# Antibody substitutions against the copper chaperone CopZ

The target was the copper chaperone CopZ from Syntrophothermus.

Target sequence: MSEYKACQKATVKVVNVEGDSICERRKDHMKSMVLKVRGMTCMHCKANVEQALMQMSGVKEAEVHLQKGEVSVTFDDAVVDLEEIREEIEEIGYEVEG

Starting antibody Fv, numbered sequentially along each chain: VH: QVQLVQSGAEVKKPGSSVKVSCKASGGSFSFFSISWVRQAPGQGLEWMGWIVAINGNTNYAQKFQGRVIITADESSNTAYMELNSLKSEDTAVYYCAKRGPRVRIGGRGRRIRGFDIWGQGTMVTVSS VL: DIVLTQTPLSLPVSLGDQASISCRSSQSVLYSGRKNSFHWYLQKPGQSPKLLIYKVSNRASGVPDRFSGSGSGTDFTLKISRVEAEDLGVYFCSQRLSPLRTTFGAGTKLELK

In silico complex, binder last:
Amino acid sequence: MSEYKACQKATVKVVNVEGDSICERRKDHMKSMVLKVRGMTCMHCKANVEQALMQMSGVKEAEVHLQKGEVSVTFDDAVVDLEEIREEIEEIGYEVEG
Amino acid sequence: QVQLVQSGAEVKKPGSSVKVSCKASGGSFSFFSISWVRQAPGQGLEWMGWIVAINGNTNYAQKFQGRVIITADESSNTAYMELNSLKSEDTAVYYCAKRGPRVRIGGRGRRIRGFDIWGQGTMVTVSS
Amino acid sequence: DIVLTQTPLSLPVSLGDQASISCRSSQSVLYSGRKNSFHWYLQKPGQSPKLLIYKVSNRASGVPDRFSGSGSGTDFTLKISRVEAEDLGVYFCSQRLSPLRTTFGAGTKLELK
């Protein structure tokens, strides 16, 4: 009989069909956001931002839309939050709106 | 454990230019900014500007616009600061500096945005 | 650019005294979700500056708990509860806001009476 342990961050306690308490990864902790970003004026800007974000733990997808001045990001909010993502973009020289 | 190692002291004449180097060792600064800060003898700290190595983006303090050029060579992990049209009041120690890694604040990783890592400084003396 | 005004410029103390250094910014340093990009540095003679307090109140690694920072908006304070000899030097306040420009206060020299 395995010992019960408290669920870790990014998991939640659930009850299965037999009434057992188990830990499973939260389905809703993945978030997708679009950030408005100024100063991205070339193709190197797209690659640089995407590479910088993809190196962050918890970021699953990052895509720059140069024509719109937007960055689409999908991330695990138990690992990284939106402010960390904004900070990373700003630290490489761009301005994040809103 | 990134360290910033700067080029050696220089003596310059008024009207000339100086170019100081700052090499990162023990890591890469491809995704980090490098700032330049100077300090005249007996005076305070004066931020000159910064560069993001990966994209070459720069931002200069207004006082130095038109006289300072900050560049980076990502392949050598080296940033450069060039100051033109030197005057005696440009006599100072010139530092490069960068922010440290993310730290936990309230359970989240945050950039401290302060300069945690400094070069040893480069004395530039401008005299006739 | 944001101007930081430090007071006093010179602070004579005896060892064991409490010390308090003020820094006032010309504009609020609050910024969309990235509040308090405000820092303190200590520079000892012949050394590079050293980060002391970051984001207003967080002590850098190895900084003793006799140092504390506080403030918000435009008014910030660094306190030393009991000054020791290794605390002597020049203290600088600093801010960094978008577009990631940095400014420093003029410095406060903490020195023995």

All structures and outcomes here were computed, and none was checked by experiment.

## 1. Light L100F

Light L100F, in CDR-L3, was computed to be neutral relative to the starting design, which remained the reference. Leucine had only grazed target Glu90 and Glu91, whereas phenylalanine rested against target Gly93. An exposed glycine offers a ring little hydrophobic surface, which may explain the lack of gain.

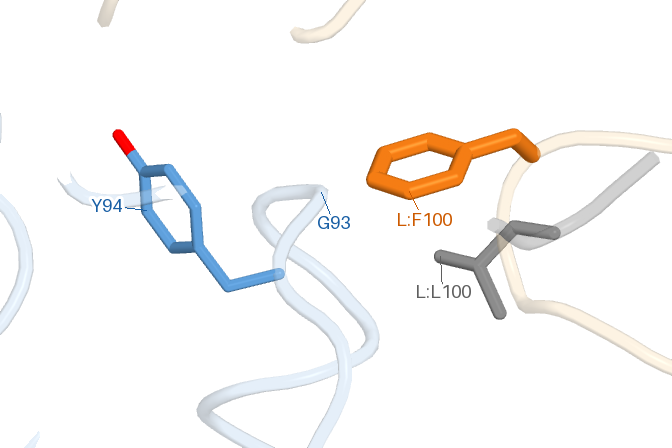
Light L100F near target Gly93 and Tyr94, with the old side chain gray, the new one orange and target residues blue. Dashes in these pictures mark polar contacts in a single prediction; the text counts only contacts that most of the models share.

## 2. Light G33N

The predicted effect of light G33N, in CDR-L1, was negligible. Asparagine can form hydrogen bonds, but like glycine it merely brushed target Glu83. Elsewhere, heavy Arg110 gained packing against target Glu84, while heavy Arg102 lost its salt bridge to target Glu87.

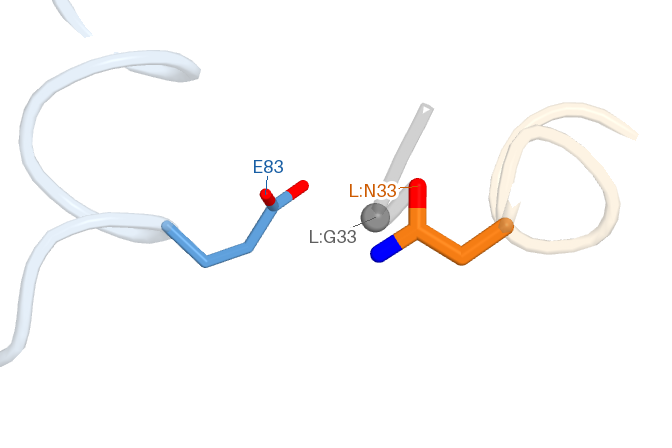
Light G33N beside target Glu83.

## 3. Light L100M

Light L100M was predicted to be tolerated, without benefit. Flexible methionine reached target Gly93, which leucine had not, but heavy Trp50 lost its packing there. One contact may simply have replaced another.

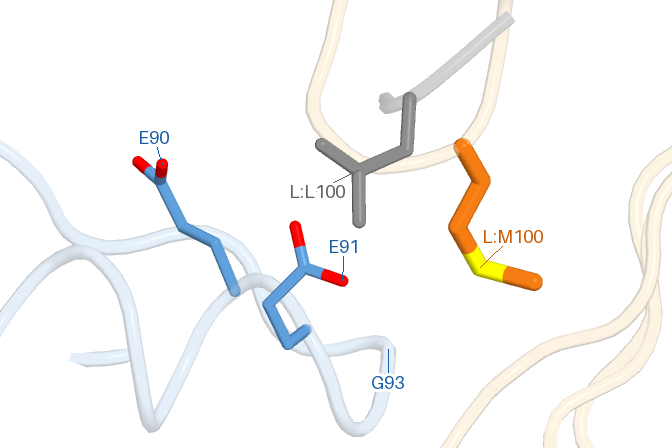
Light L100M with target Glu90, Glu91 and Gly93.

## 4. Heavy F31N

In CDR-H1, heavy F31N was expected neither to help nor to hurt. Phenylalanine had lain against target Gln51 and Gln55, and the smaller asparagine found no lasting partner. New hydrogen bonds from heavy Asn57 to target Tyr94 and the Ile92 backbone may have compensated.

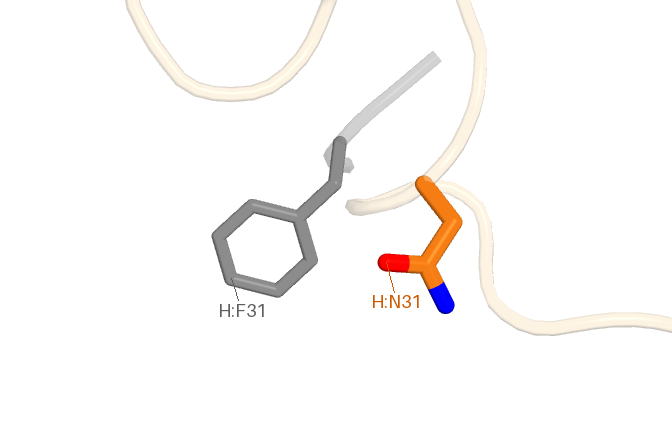
Heavy F31N, with no target residue near enough to draw.

## 5. Light K55T

Light K55T, in CDR-L2, was computed to make little difference. Lysine's salt bridge to target Glu87 disappeared, and the short, uncharged threonine made no stable contact. Light Tyr31 now packed against that glutamate, and the bridge appeared dispensable.

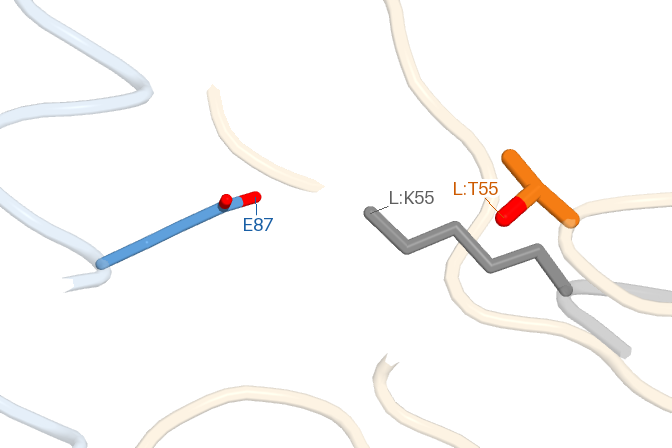
Light K55T with target Glu87.

## 6. Heavy F31Y

For heavy F31Y, the predicted effect was neutral. Phenylalanine's packing against target Gln51 and Gln55 gave way to a hydrogen bond from tyrosine to Gln55. Together with the asparagine mutant, this suggested a permissive position.

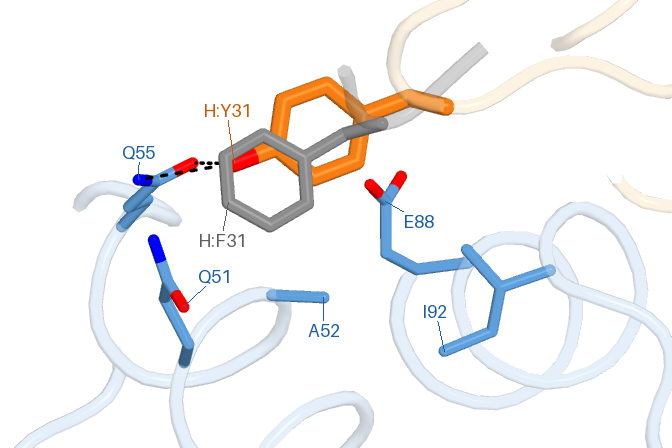
Heavy F31Y among target Gln51, Ala52, Gln55, Glu88 and Ile92.

## 7. Heavy R99D

Heavy R99D, in CDR-H3, was predicted to be tolerated, and the reference stood. Arginine had packed against target Glu91 and formed a salt bridge with it, whereas aspartate put a like charge nearby. New contacts may have offset the repulsion: heavy Asn57 hydrogen-bonded to target Tyr94 and the Ile92 backbone, and light Arg34 paired with target Glu83.

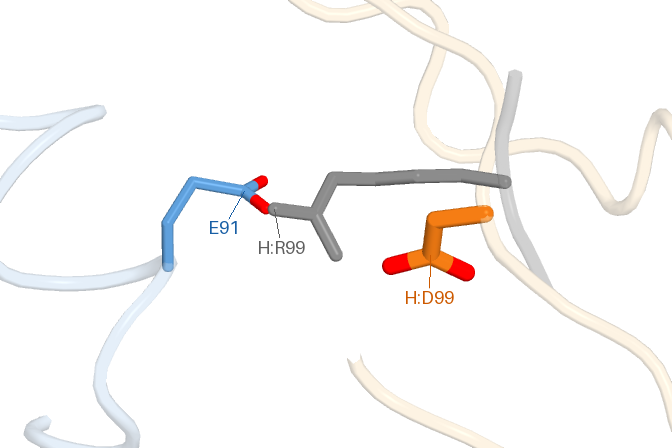
Heavy R99D near target Glu91.

## 8. Light L100N

Light L100N was computed to be neutral. Leucine's glancing contact with target Glu90 and Glu91 became an equally faint one with target Gly93. Aromatic, aliphatic and polar side chains had now fared alike, implying that this position contributed little.

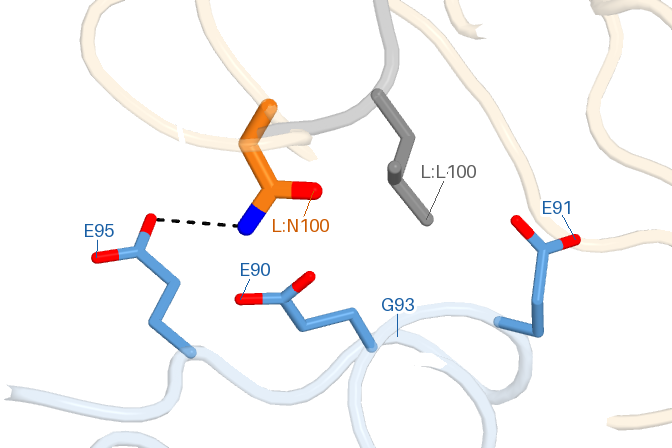
Light L100N with target Glu90, Glu91, Gly93 and Glu95.

## 9. Heavy G109D

Heavy G109D, in CDR-H3, was computed to be favorable, and this mutant became the reference. Glycine had scarcely reached target Glu84. Aspartate packed against target Ser57 and hydrogen-bonded to its backbone, while its own backbone paired with that of target Val79. Heavy Arg108 also gained a hydrogen bond to the target Ala78 backbone, although heavy Arg102 lost contacts with target Glu84 and Glu87.

An added acid probably suited this acidic target because it faced uncharged loop residues, where it could anchor CDR-H3. Replacing glycine may also have stiffened the antibody loop.

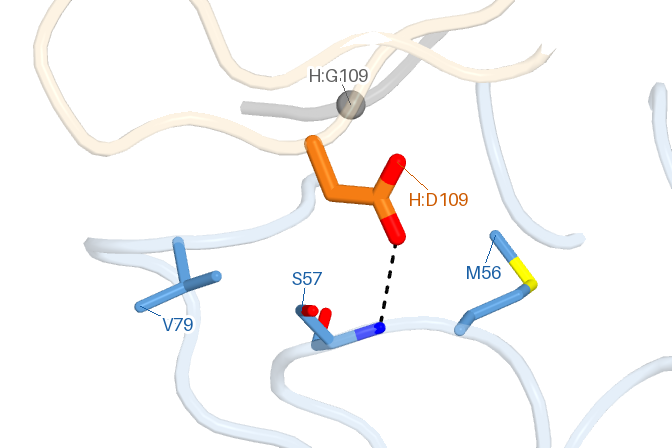
Heavy G109D beside target Met56, Ser57 and Val79.

## 10. Heavy R104I

Against the new reference, heavy R104I in CDR-H3 was predicted to be tolerated, with no gain. Arginine had only skimmed target Ser57 and Val79, and isoleucine skimmed Ser57 alone. The charge had no salt-bridge partner, so removing it probably cost little.

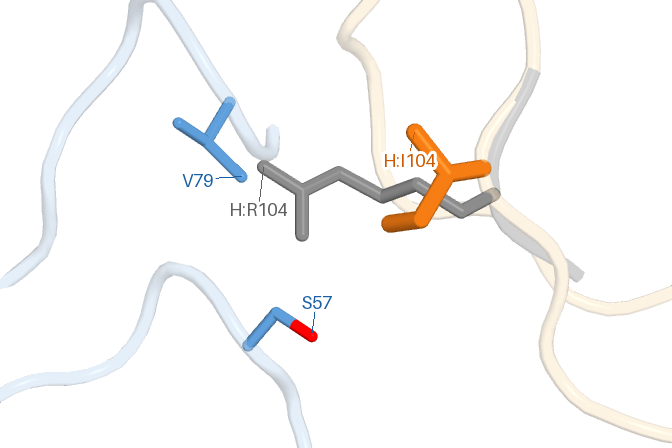
Heavy R104I with target Ser57 and Val79.

## 11. Heavy R99D

Tried alongside heavy Asp109, heavy R99D was predicted to be damaging and was discarded. Packing and a salt bridge with target Glu91 again gave way to repulsion. This time, heavy Asp109 lost its hydrogen bond to the target Ser57 backbone, and heavy Arg108 shifted from the target Ala78 backbone to that of Val79. The same substitution had been neutral earlier, so its cost here may have come from disturbing the newly anchored loop.

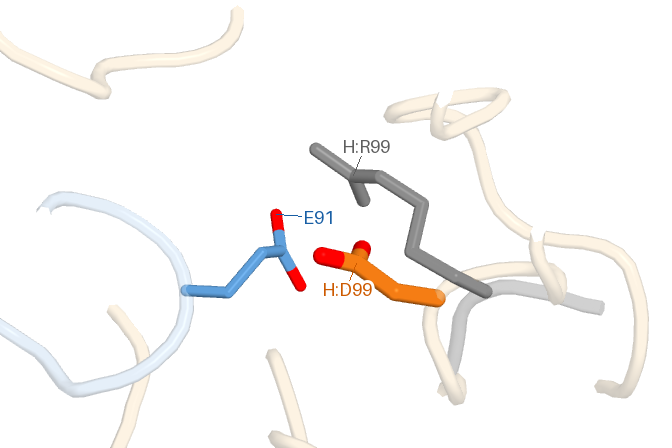
Heavy R99D near target Glu91.

## 12. Heavy S33G

The predicted effect of heavy S33G, in CDR-H1, was negligible. Serine and glycine both sat at the fringe of target Glu91, so the hydroxyl apparently had no interface role to lose.

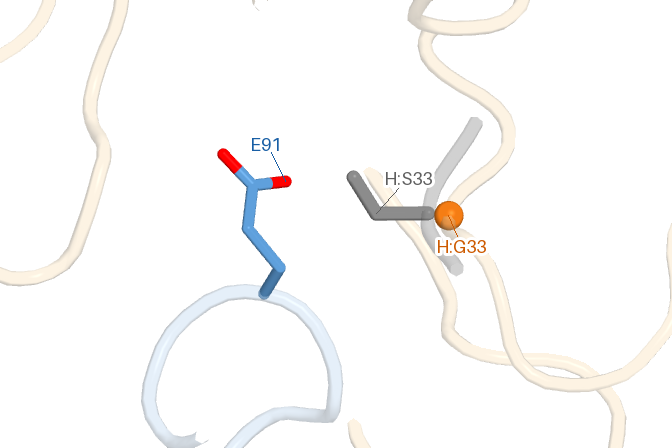
Heavy S33G near target Glu91.

## 13. Heavy R113S

Heavy R113S, in CDR-H3, was predicted to be advantageous and joined heavy G109D in the reference. Arginine had formed salt bridges with target Glu84, Glu87, Glu88 and Glu91, packed against Glu87 and hydrogen-bonded to the Glu84 backbone. Serine made only a hydrogen bond to Glu87.

The contacts alone did not explain the gain. Heavy Arg99, Arg102 and Arg111 were directed at the same helix, so a small, uncharged residue may have eased crowding among positive charges.

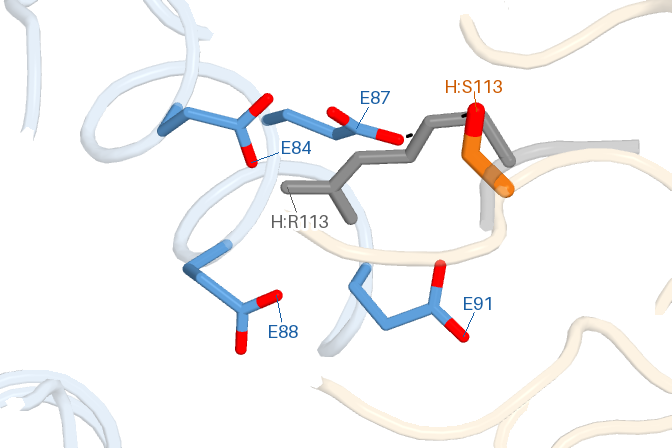
Heavy R113S with target Glu84, Glu87, Glu88 and Glu91.

## 14. Light R34Y

Light R34Y, in CDR-L1, was expected to leave binding about the same and was not kept. Arginine had bridged to target Glu90 in the starting design but had no persistent contact in this reference, and neither did tyrosine. Heavy Asp109 lost a hydrogen bond to target Ser57 without evident cost.

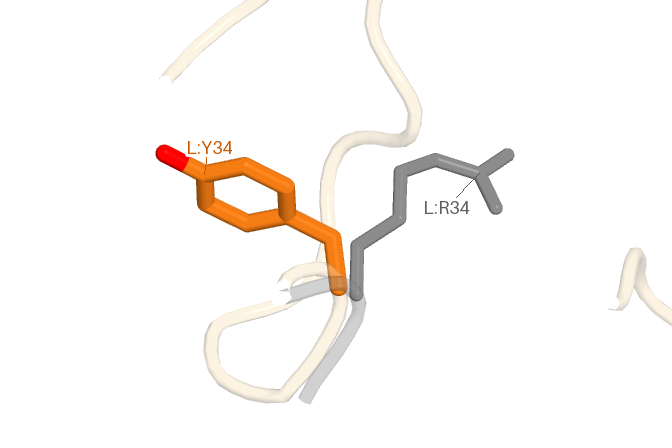
Heavy and light chain context for light R34Y, with no target residue near enough to draw.

## 15. Heavy R110I

For heavy R110I, in CDR-H3, the predicted effect was positive, and the mutant became the reference. Arginine no longer made the salt bridges seen in the starting design and only packed against target Glu84. Isoleucine preserved that packing, while heavy Asp109 gained contact with target Val80 and light Arg96 formed a salt bridge with target Glu91. A branched, uncharged side chain may have steadied the loop while shedding an unused charge.

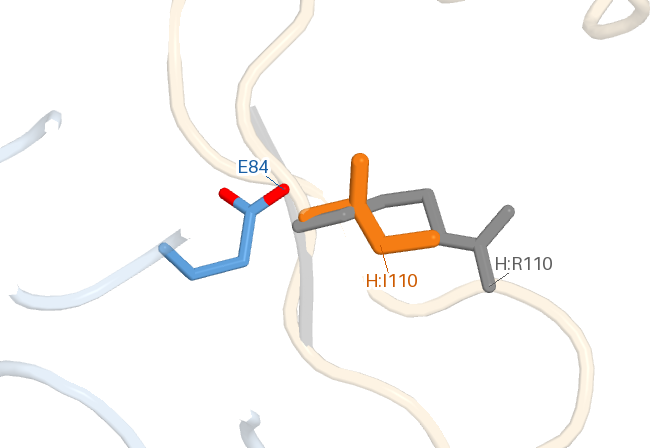
Heavy R110I against target Glu84.

## 16. Heavy R102N

Heavy R102N, in CDR-H3, was computed to be unfavorable and was dropped. Arginine had lain against target Met56 and formed salt bridges with target Glu84 and Glu88, all of which asparagine hardly reached. Heavy Trp50 and light Arg96 also lost their contacts with target Glu91. This position probably needed arginine's length, its charge or both.

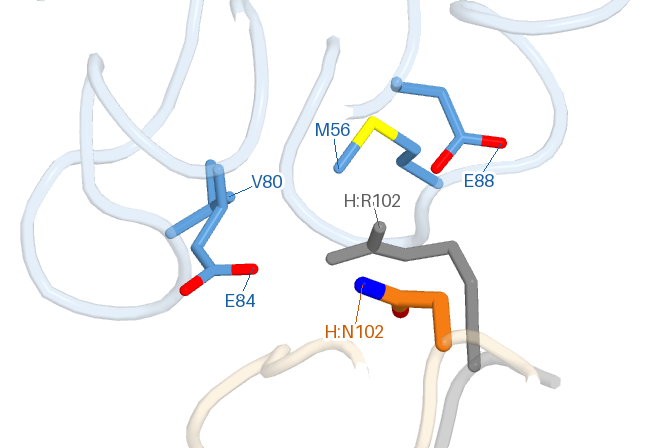
Heavy R102N with target Met56, Val80, Glu84 and Glu88.

## The final design

The best design carried heavy G109D, R113S and R110I, all in CDR-H3. It was predicted to be far better than the start, with moderate confidence in the modelled interface.

Final sequence: VH: QVQLVQSGAEVKKPGSSVKVSCKASGGSFSFFSISWVRQAPGQGLEWMGWIVAINGNTNYAQKFQGRVIITADESSNTAYMELNSLKSEDTAVYYCAKRGPRVRIGGRDIRISGFDIWGQGTMVTVSS VL: DIVLTQTPLSLPVSLGDQASISCRSSQSVLYSGRKNSFHWYLQKPGQSPKLLIYKVSNRASGVPDRFSGSGSGTDFTLKISRVEAEDLGVYFCSQRLSPLRTTFGAGTKLELK

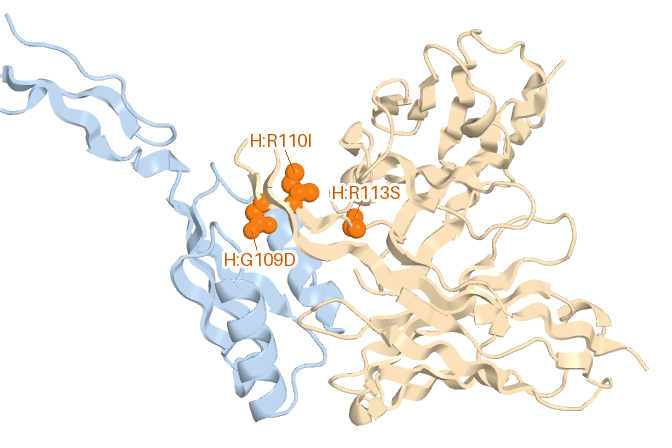
The final complex, with the target pale blue, the antibody pale orange and side chains that differ from the start as orange spheres.

## What CopZ wanted from a binder

The predictions favored well-placed positive charges along the target's acidic helix. Heavy Arg102 spanned target Met56, Glu84 and Glu88, and heavy Arg99 paired with target Glu91. Heavy Arg111 and light Arg96 also engaged this helix, and heavy Arg108 reached target Asp81, though none of these was substituted. Nor were heavy Trp50, Val52, Asn55 and Asn57, which supplied packing and hydrogen bonds from target Glu91 to Tyr94.

Arginine was not favored everywhere. The models preferred small, polar serine at heavy 113, facing target Glu87, and hydrophobic isoleucine at heavy 110, against target Glu84. At heavy 109 they favored aspartate, hydrogen-bonded to the target loops at Ser57 and Val79.

The substitutions tried at heavy 31, 33 and 104 and light 33, 34, 55 and 100 made little predicted difference. The predictions argued against a short, neutral residue at heavy 102 and, once heavy Asp109 was present, against an acid at heavy 99 facing target Glu91.